The target is a bacterial helix-turn-helix domain protein: MLETVVNQVKVTITAKQAAQYIGCSYWSLCEMCKRGEVPFISVGKKRLFREEALLRWITEREQQSTVPRAA

The starting antibody Fv, numbered sequentially along each chain, is: VH: QVQLQESGPGLVKPSETLSLTCTVSGGSIRRLFIFWGWIRQPPGKGLEWIGSIMGIGRTFYNPSLKSRVTISVDTSKNQFSLKMNSMTAADTAVYYCAREDVVDPEASDLLRNKAIDYWGQGTLVTVSS VL: QSALTQPPSVSGAPGQRVAISCTGSSANIGAGYYVHWYQQLPRTAPKLLIYGNDKRPSGVPDRFSGSQSGTSASLVITGLQPEDEADYFCQSYDDTLEASVFGTGTKVTVL

Folding the sequences together gives this model.
Amino acid sequence: MLETVVNQVKVTITAKQAAQYIGCSYWSLCEMCKRGEVPFISVGKKRLFREEALLRWITEREQQSTVPRAA
Amino acid sequence: QVQLQESGPGLVKPSETLSLTCTVSGGSIRRLFIFWGWIRQPPGKGLEWIGSIMGIGRTFYNPSLKSRVTISVDTSKNQFSLKMNSMTAADTAVYYCAREDVVDPEASDLLRNKAIDYWGQGTLVTVSS
Amino acid sequence: QSALTQPPSVSGAPGQRVAISCTGSSANIGAGYYVHWYQQLPRTAPKLLIYGNDKRPSGVPDRFSGSQSGTSASLVITGLQPEDEADYFCQSYDDTLEASVFGTGTKVTVL
């Protein structure tokens, strides 16, 4: 039996949705996109985000902040 | 199919810490769009939301309990846990772990409109000397 | 704390219609937050019955329906059956409490 589906999970979500899940401001997320710092898909004038890509991105940022570096 | 199972001691002494673990099977706990919650129900009474955690580690607590509650996730074990300090007789309840899902992803406050689509079977925790 | 108030009990004979109110305020249902409903059969965990005010998950019979108006919500059971004897809870979010909140609960008795 498939799980009870309260919300049909979309393949992609918008920047407004992604910002809420990540816990940052919409503006901050958009700035990260302009700088190429967060993975997104361009579809026309919209930016869309995949769960899997965002989860990998979060994991990579966590590993970068926990790896001592400098000298 | 996703299943949730609570585990932990059924008896806790006053002033001590409750520690419960929820094991998730049939799906990954590391999800961005899914929230993992704890709810309790005193015998013969209503339901109280304790708090929730995302698989990425973001936590949300009921402000009435926040000072003594910690929720954590261990993705390697596909588990999330509840610790509640300073237990009293008033904390005697059935404790449920739960999966919470966003109902309207287009809402401006989408995280405030979650529904619980899977419940664990519940575990009775009695606080007694 | 009773941010969402329900009648303690309602009853009906098999085949009848019963309605359960969930009375909130401008801090919760009146602020536009959705109402969800849960059925708790005796000695079992609750189960999602209605979400998003009026939507039924797969497997929930269409004799269960929900609605919302103003600061209140309602769950209606038509064609009442003996297996509907359970406790029913509404749920929403409350801006003042900054928490997910549940209603006080309603016991449905089938006569």
């Amino acid at each position: 039996m498939l799980e009870t589906v309260v919300n049909q999970v979309k393949v992609t979500i918008t920047a407004k949705q992604a910002a809420q899940y990540i816990g940052c401001s919409y503006w901050s997320l958009c700035e990260m996109c302009k700088r190429g710092e967060v993975p997104f898909i361009s579809v026309g004038k919209k930016r869309l985000f995949r769960e899997e890509a965002l989860l990998r991105w979060i994991t990579e940022r966590e590993q970068q902040s926990t790896v001592p570096r400098a000298a | 199919q996703v299943q949730l199972q609570e585990s932990g001691p059924g008896l806790v002494k006053p002033s001590e810490t409750l520690s419960l673990t929820c094991t998730v099977s049939g799906g990954s706990i590391r999800r961005l769009f899914i929230f993992w919650g704890w709810i309790r129900q005193p015998p013969g009474k209503g339901l109280e939301w304790i708090g929730s955690i995302m698989g990425i580690g973001r936590t949300f607590y009921n402000p009435s309990l926040k000072s003594r509650v910690t929720i954590s996730v261990d993705t390697s074990k596909n588990q999330f846990s509840l610790k509640m300090n300073s237990m009293t007789a008033a904390d005697t309840a059935v404790y449920y772990c739960a999966r919470e899902d966003v109902v309207d992803p287009e809402a401006s406050d989408l995280l405030r409109n979650k529904a619980i689509d899977y419940w664990g079977q519940g575990t009775l925790v009695t606080v007694s000397s | 704390q009773s941010a969402l108030t329900q009648p303690p009990s309602v009853s009906g004979a098999p085949g009848q219609r019963v309605a359960i109110s969930c009375t909130g305020s401008s801090a919760n249902i009146g602020a536009g937050y959705y109402v969800h409903w849960y059925q708790q059969l005796p000695r079992t965990a609750p189960k999602l019955l209605i979400y998003g005010n009026d939507k039924r998950p797969s497997g929930v019979p269409d004799r269960f329906s929900g609605s919302q108006s103003g600061t209140s919500a309602s769950l209606v059971i038509t064609g009442l059956q003996p297996e509907d004897e359970a406790d029913y809870f509404c749920q929403s979010y409350d801006d003042t409490l900054e928490a997910s909140v549940f209603g006080t609960g309603t016991k449905v008795t089938v006569l």

All structures and binding effects here are computed predictions, not measurements.

The first candidate carries light Y51->H and is predicted to bind about as tightly as the template, the best design so far. This framework tyrosine packs on target V6, while the smaller histidine rests against target L2. Heavy R30 also loses its contacts with target L55, and heavy V102 its backbone hydrogen bond to target N7. Contacts can evidently come and go with little net effect, and the starting design remains the template.

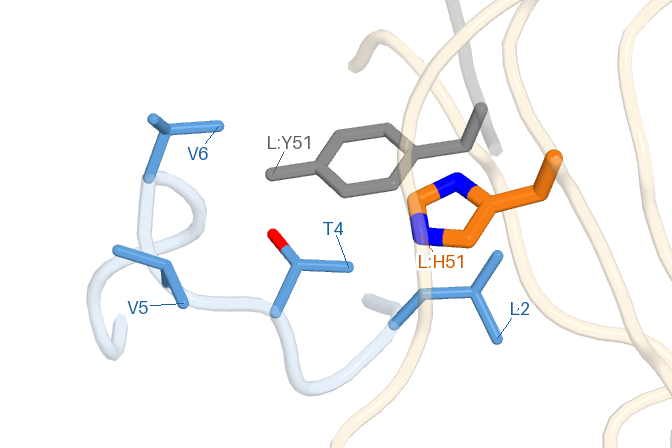
Light Y51->H near target L2, T4, V5 and V6, with the old side chain in gray, the new one in orange and target residues in blue. The close-ups each come from a single predicted structure, whose polar contacts are dashed; the text counts only contacts that most of the models share.

With heavy V103->L, predicted association is favored over the template. The CDR-H3 valine only grazes target V6 and N7, whereas the longer leucine packs on V6, and heavy F33 gains packing on target K10. Heavy V102 lets go of target N7 and Y21, and heavy E106 of target Q17. The added packing may outweigh these losses. This candidate becomes the template.

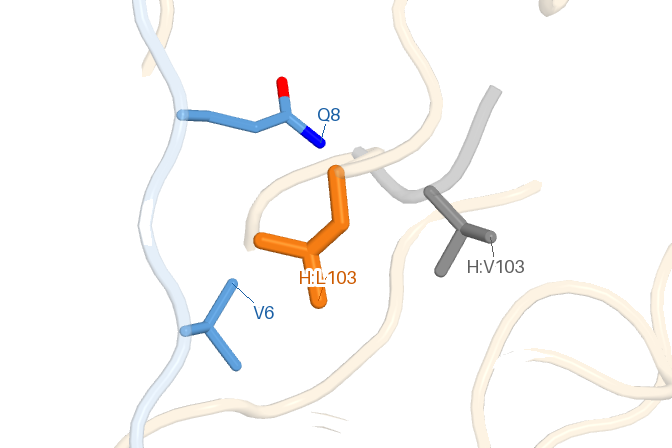
Heavy V103->L beside target V6 and Q8.

The heavy S108->N candidate brings no predicted gain or loss. Serine and asparagine both hydrogen-bond to target Q20 through the CDR-H3 backbone. Since that bond does not use the side chain, one small polar residue can plausibly stand in for another. The serine stays.

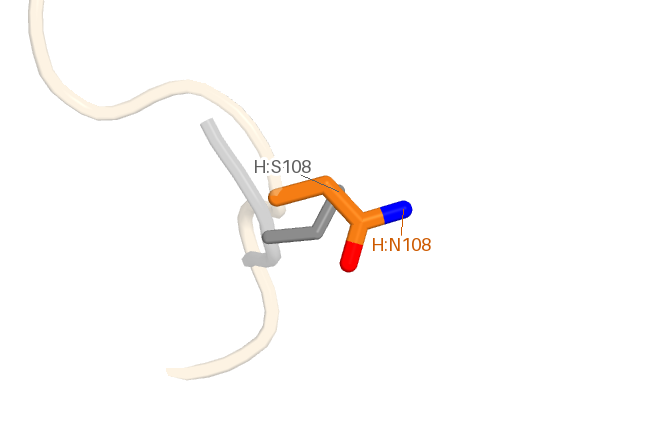
Heavy S108->N, with no target residue close enough to be drawn.

For light S58->Y, the computed verdict is neutral. The CDR-L2 serine lies against target V5, and the much larger tyrosine packs on target L2 and E3 instead. Trading one contact near the target's N-terminus for others appears to buy nothing, so the template is unchanged.

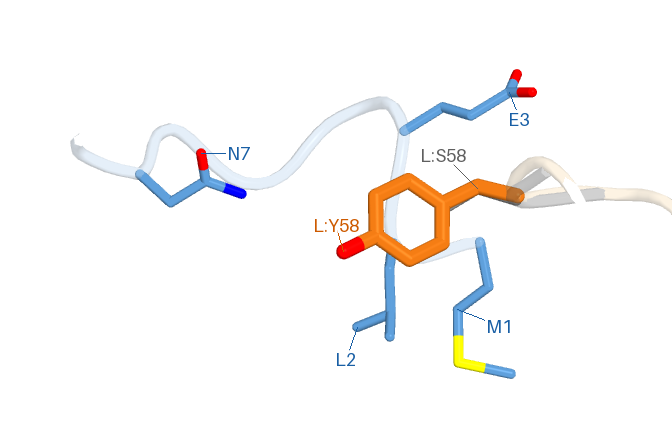
Light S58->Y near target M1, L2, E3 and N7, with the old binder laid onto the new pose.

Heavy L110->V gives a binder predicted to be tighter than the template. Both CDR-H3 residues pack on Q17, Q20 and Y21 of a target helix and make a backbone hydrogen bond to Q20, but the pose shifts. Heavy A107 gains a backbone bond to Q17, and heavy D109 bonds to Q20 as heavy S108 releases it. Heavy L32 trades packing on target E51 for the more hydrophobic I58.

The shorter valine may let the loop settle more comfortably while preserving nonpolar contact. The mutation joins heavy V103->L in the template.

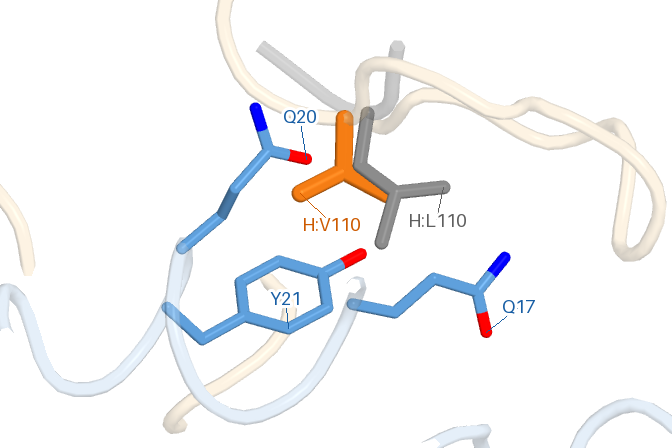
Heavy L110->V against target Q17, Q20 and Y21.

With heavy A107->L, association is disfavored in the prediction. Leucine keeps alanine's backbone bond to target Q17 but adds no packing. The pose shifts, and the bond to target Q20 passes from heavy D109 back to heavy S108. The extra bulk may disturb the arrangement of CDR-H3, and the alanine is retained.

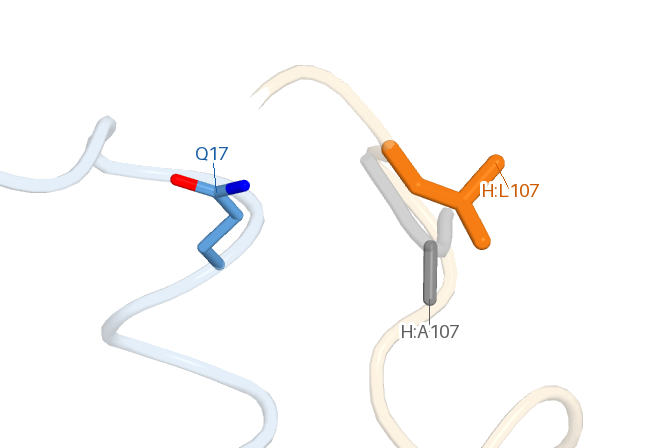
Heavy A107->L beside target Q17.

The heavy S108->N candidate, now built on the template containing heavy V110, again shows no predicted gain or loss. Either residue only brushes target Q20, which probably explains the indifference. Heavy R30 picks up packing on target L55 to no clear benefit, and the mutation is not kept.

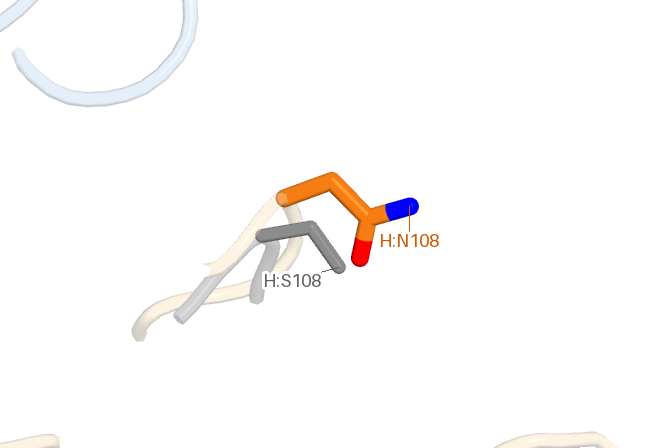
Heavy S108->N in the heavy V110 background, with no target residue near enough to show.

For heavy Y118->N, the predicted effect on binding is neutral. This CDR-H3 tyrosine touches target E3 and T4 in the starting design, but has no stable contact in the current template, and asparagine makes none either. The ring seems dispensable here, and even the accompanying loss of heavy L32 packing on target I58 is tolerated. The template stands.

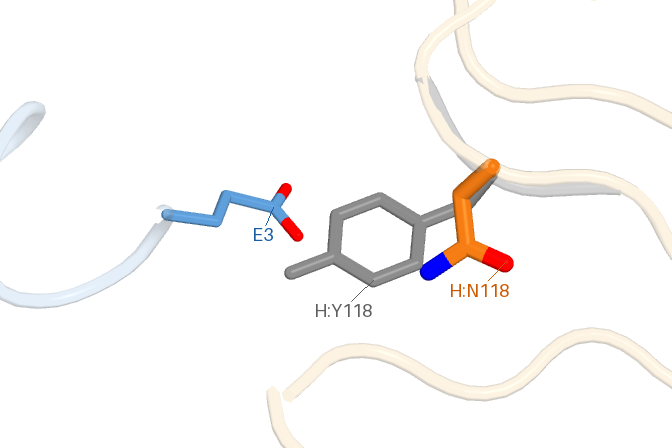
Heavy Y118->N near target E3, with the old binder laid onto the new pose.

Heavy L103->I yields a binder expected to be as tight as the template. By now the leucine has no persistent target contact, and isoleucine only skims target Q8 and K10. The pose shifts, with heavy S108 replacing heavy D109 as a partner for target Q20. The same exchange accompanies heavy A107->L, so it is unlikely to explain that setback alone. Leucine stays.

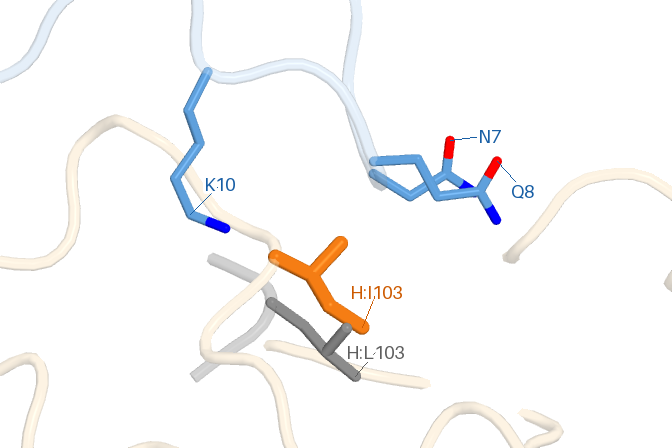
Heavy L103->I near target N7, Q8 and K10.

With heavy R31->S, predicted association is strongly disfavored. The CDR-H1 arginine packs against target E51 and forms a salt bridge with it. Serine has neither the reach nor the positive charge to do the same, which suggests that this pairing is an anchor. The candidate has no reliable pose from which to read new contacts, and arginine is kept.

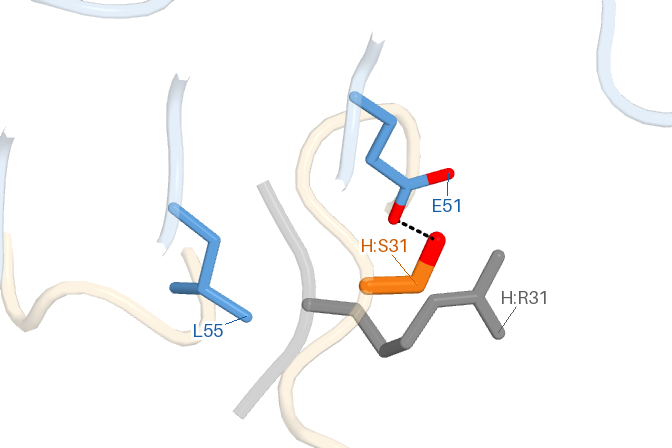
Heavy R31->S near target E51 and L55.

The heavy F35->R candidate is predicted to bind far worse and is dropped. The CDR-H1 phenylalanine packs on target Y21, as do heavy L32, F33, M54 and V110. Arginine would bring a flexible, charged group into this largely nonpolar cluster, where shedding its water is probably costly. The complex cannot be modelled with confidence.

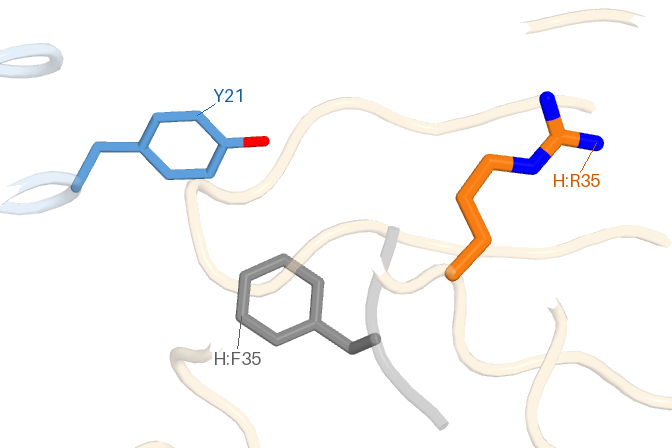
Heavy F35->R beside target Y21.

For heavy L32->G, the computed verdict is severely destabilizing. This CDR-H1 leucine spans two target helices, touching Y21 on one and L54, L55 and I58 on the other, while its backbone bonds to target E51. No dependable pose emerges with glycine. Removing the side chain probably leaves a hydrophobic cavity and loosens the loop, so leucine remains.

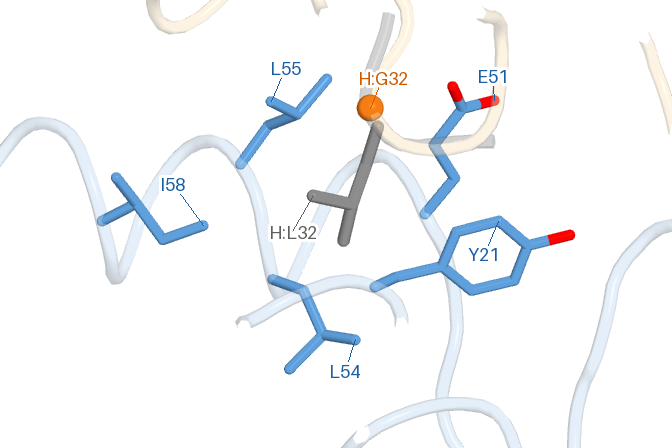
Heavy L32->G among target Y21, E51, L54, L55 and I58, with the variant laid onto the earlier design's pose.

Heavy L111->I produces a binder predicted to match the template. Both CDR-H3 side chains pack on target Q20. They have the same size and similar hydrophobicity, and this contact apparently cares little where the chain branches. The mutation is not carried forward.

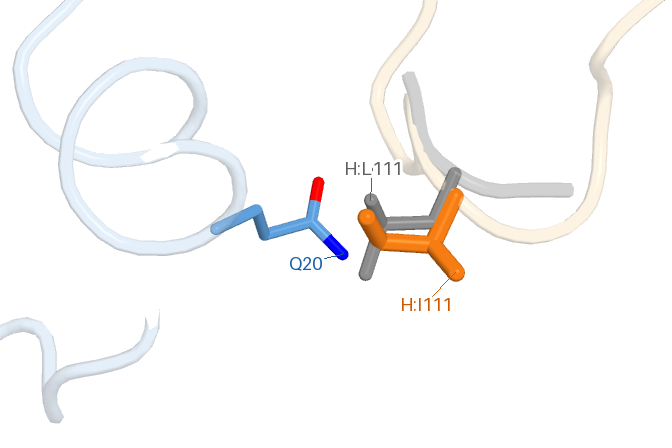
Heavy L111->I against target Q20.

With heavy V110->S, modelled association falls far below the template. Serine hydrogen-bonds to target Y21, but valine's packing on Q17, Q20 and Y21 is gone, along with its backbone bond to Q20. As the pose shifts, heavy D109 releases Q20 and heavy L32 slips from target I58 back to E51. A new hydrogen bond seems a poor substitute for a fitted nonpolar surface, and valine stays.

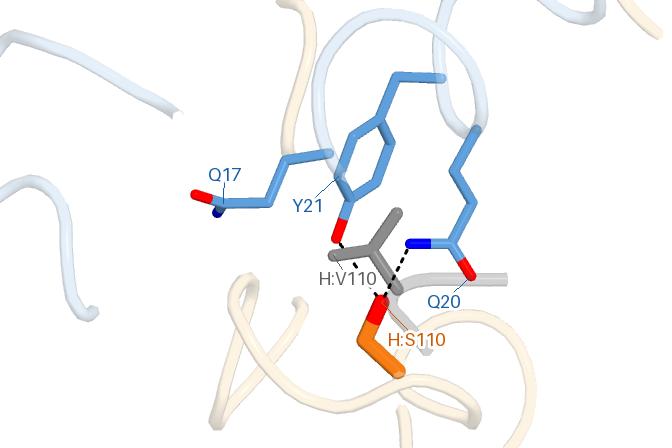
Heavy V110->S beside target Q17, Q20 and Y21.

The heavy V110->P candidate is expected to bind much worse and is discarded. Proline still packs on target Y21 but loses valine's contacts with Q17 and Q20, including the backbone bond, and heavy L32 loses target L55. Proline's ring restricts the backbone and removes its amide hydrogen, so nonpolar character alone is probably not enough here.

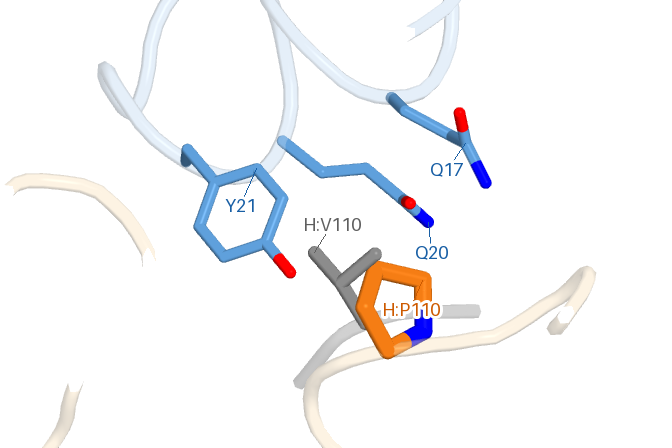
Heavy V110->P beside target Q17, Q20 and Y21.

For heavy I56->E, the prediction is a large loss of binding. The CDR-H2 isoleucine packs on target I58, next to the surface covered by heavy L32. Glutamate would press a negative charge against that hydrocarbon side chain, a likely mismatch, although the candidate's pose is too uncertain to confirm it. The template keeps isoleucine.

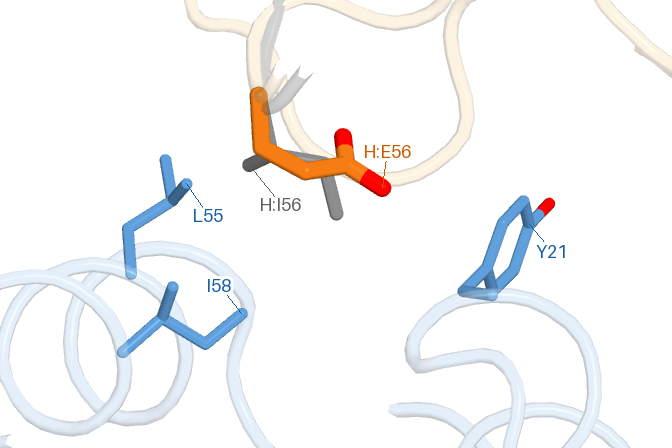
Heavy I56->E near target Y21, L55 and I58, with the variant laid onto the earlier design's pose.

Heavy V110->E gives a binder predicted to be far looser than the template. Valine sits against target Q17, Q20 and Y21, while glutamate yields no trustworthy pose and is rejected. Burying a carboxylate there is probably costly. Together with leucine, serine and proline, it suggests a site that needs a compact nonpolar side chain and a backbone able to bond to Q20.

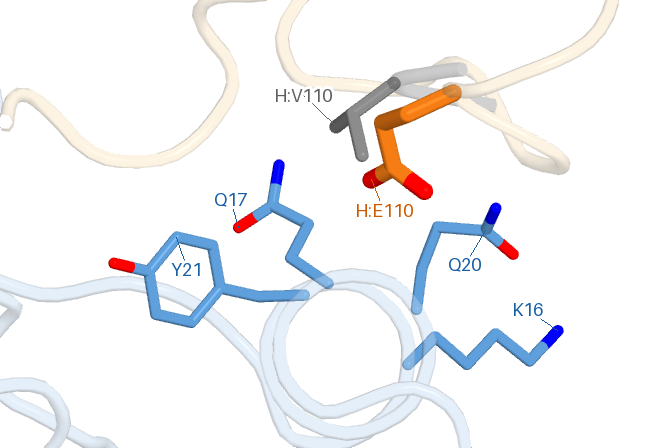
Heavy V110->E near target K16, Q17, Q20 and Y21.

With heavy F33->E, computed association is heavily disfavored. The CDR-H1 phenylalanine packs on target I13, Y21 and E51, and its backbone bonds to E51. Glutamate removes the broad ring and would put a negative charge close to that of E51. Either could explain the loss, and with no convincing pose the two cannot be separated. Phenylalanine stays.

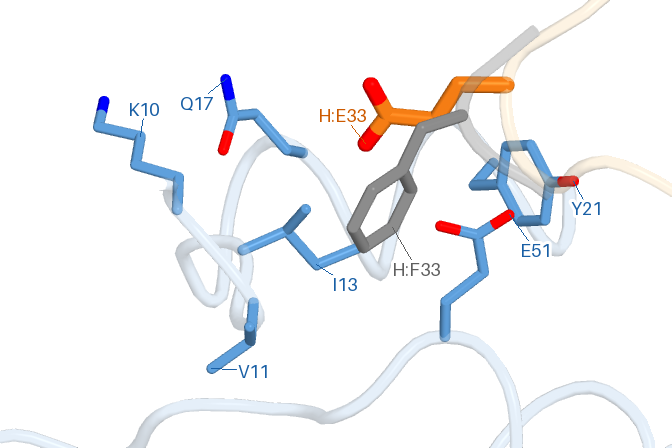
Heavy F33->E among target K10, V11, I13, Q17, Y21 and E51.

The best design overall carries heavy V103->L/L110->V. It is predicted to bind far better than the start, with moderate confidence in the modelled interface. Its sequence is: VH: QVQLQESGPGLVKPSETLSLTCTVSGGSIRRLFIFWGWIRQPPGKGLEWIGSIMGIGRTFYNPSLKSRVTISVDTSKNQFSLKMNSMTAADTAVYYCAREDVLDPEASDVLRNKAIDYWGQGTLVTVSS VL: QSALTQPPSVSGAPGQRVAISCTGSSANIGAGYYVHWYQQLPRTAPKLLIYGNDKRPSGVPDRFSGSQSGTSASLVITGLQPEDEADYFCQSYDDTLEASVFGTGTKVTVL

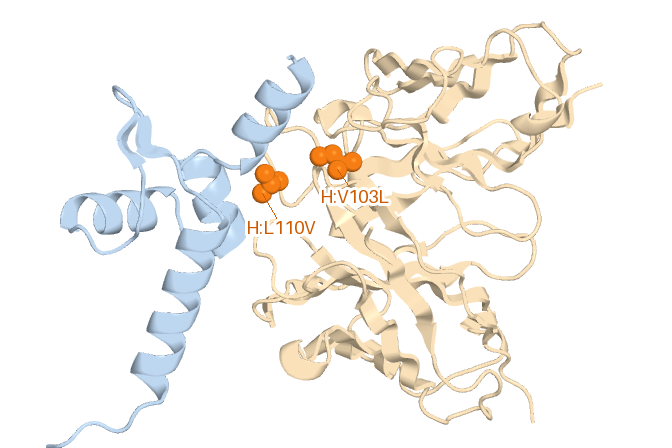
The whole final complex, with the target in pale blue, the binder in pale orange and the side chains that differ from the start as orange spheres.

The predictions favor a binder that surrounds target Y21 with nonpolar side chains and extends that cover to I13, L54, L55 and I58. The heavy chain supplies this through aromatic F33 and F35 and aliphatic L32 and I56, with a positive R31 to meet target E51. Heavy R30, which reaches target T59 and E62, and heavy M54 and R58, around target Y21, also make contacts but are untested.

Along target Q17 and Q20, the predictions favor valine at heavy 110, the small alanine at heavy 107, and preserved backbone hydrogen bonds. Leucine is preferred to valine at heavy 103, with isoleucine about equal, although the final contacts do not explain why. The substitutions tried at heavy 108, 111 and 118 and light 51 and 58 make little predicted difference. The changes to avoid are charges in the nonpolar cluster, loss of the heavy L32 side chain or the R31 salt bridge, a bulky leucine at heavy 107, and polar residues or proline at heavy 110.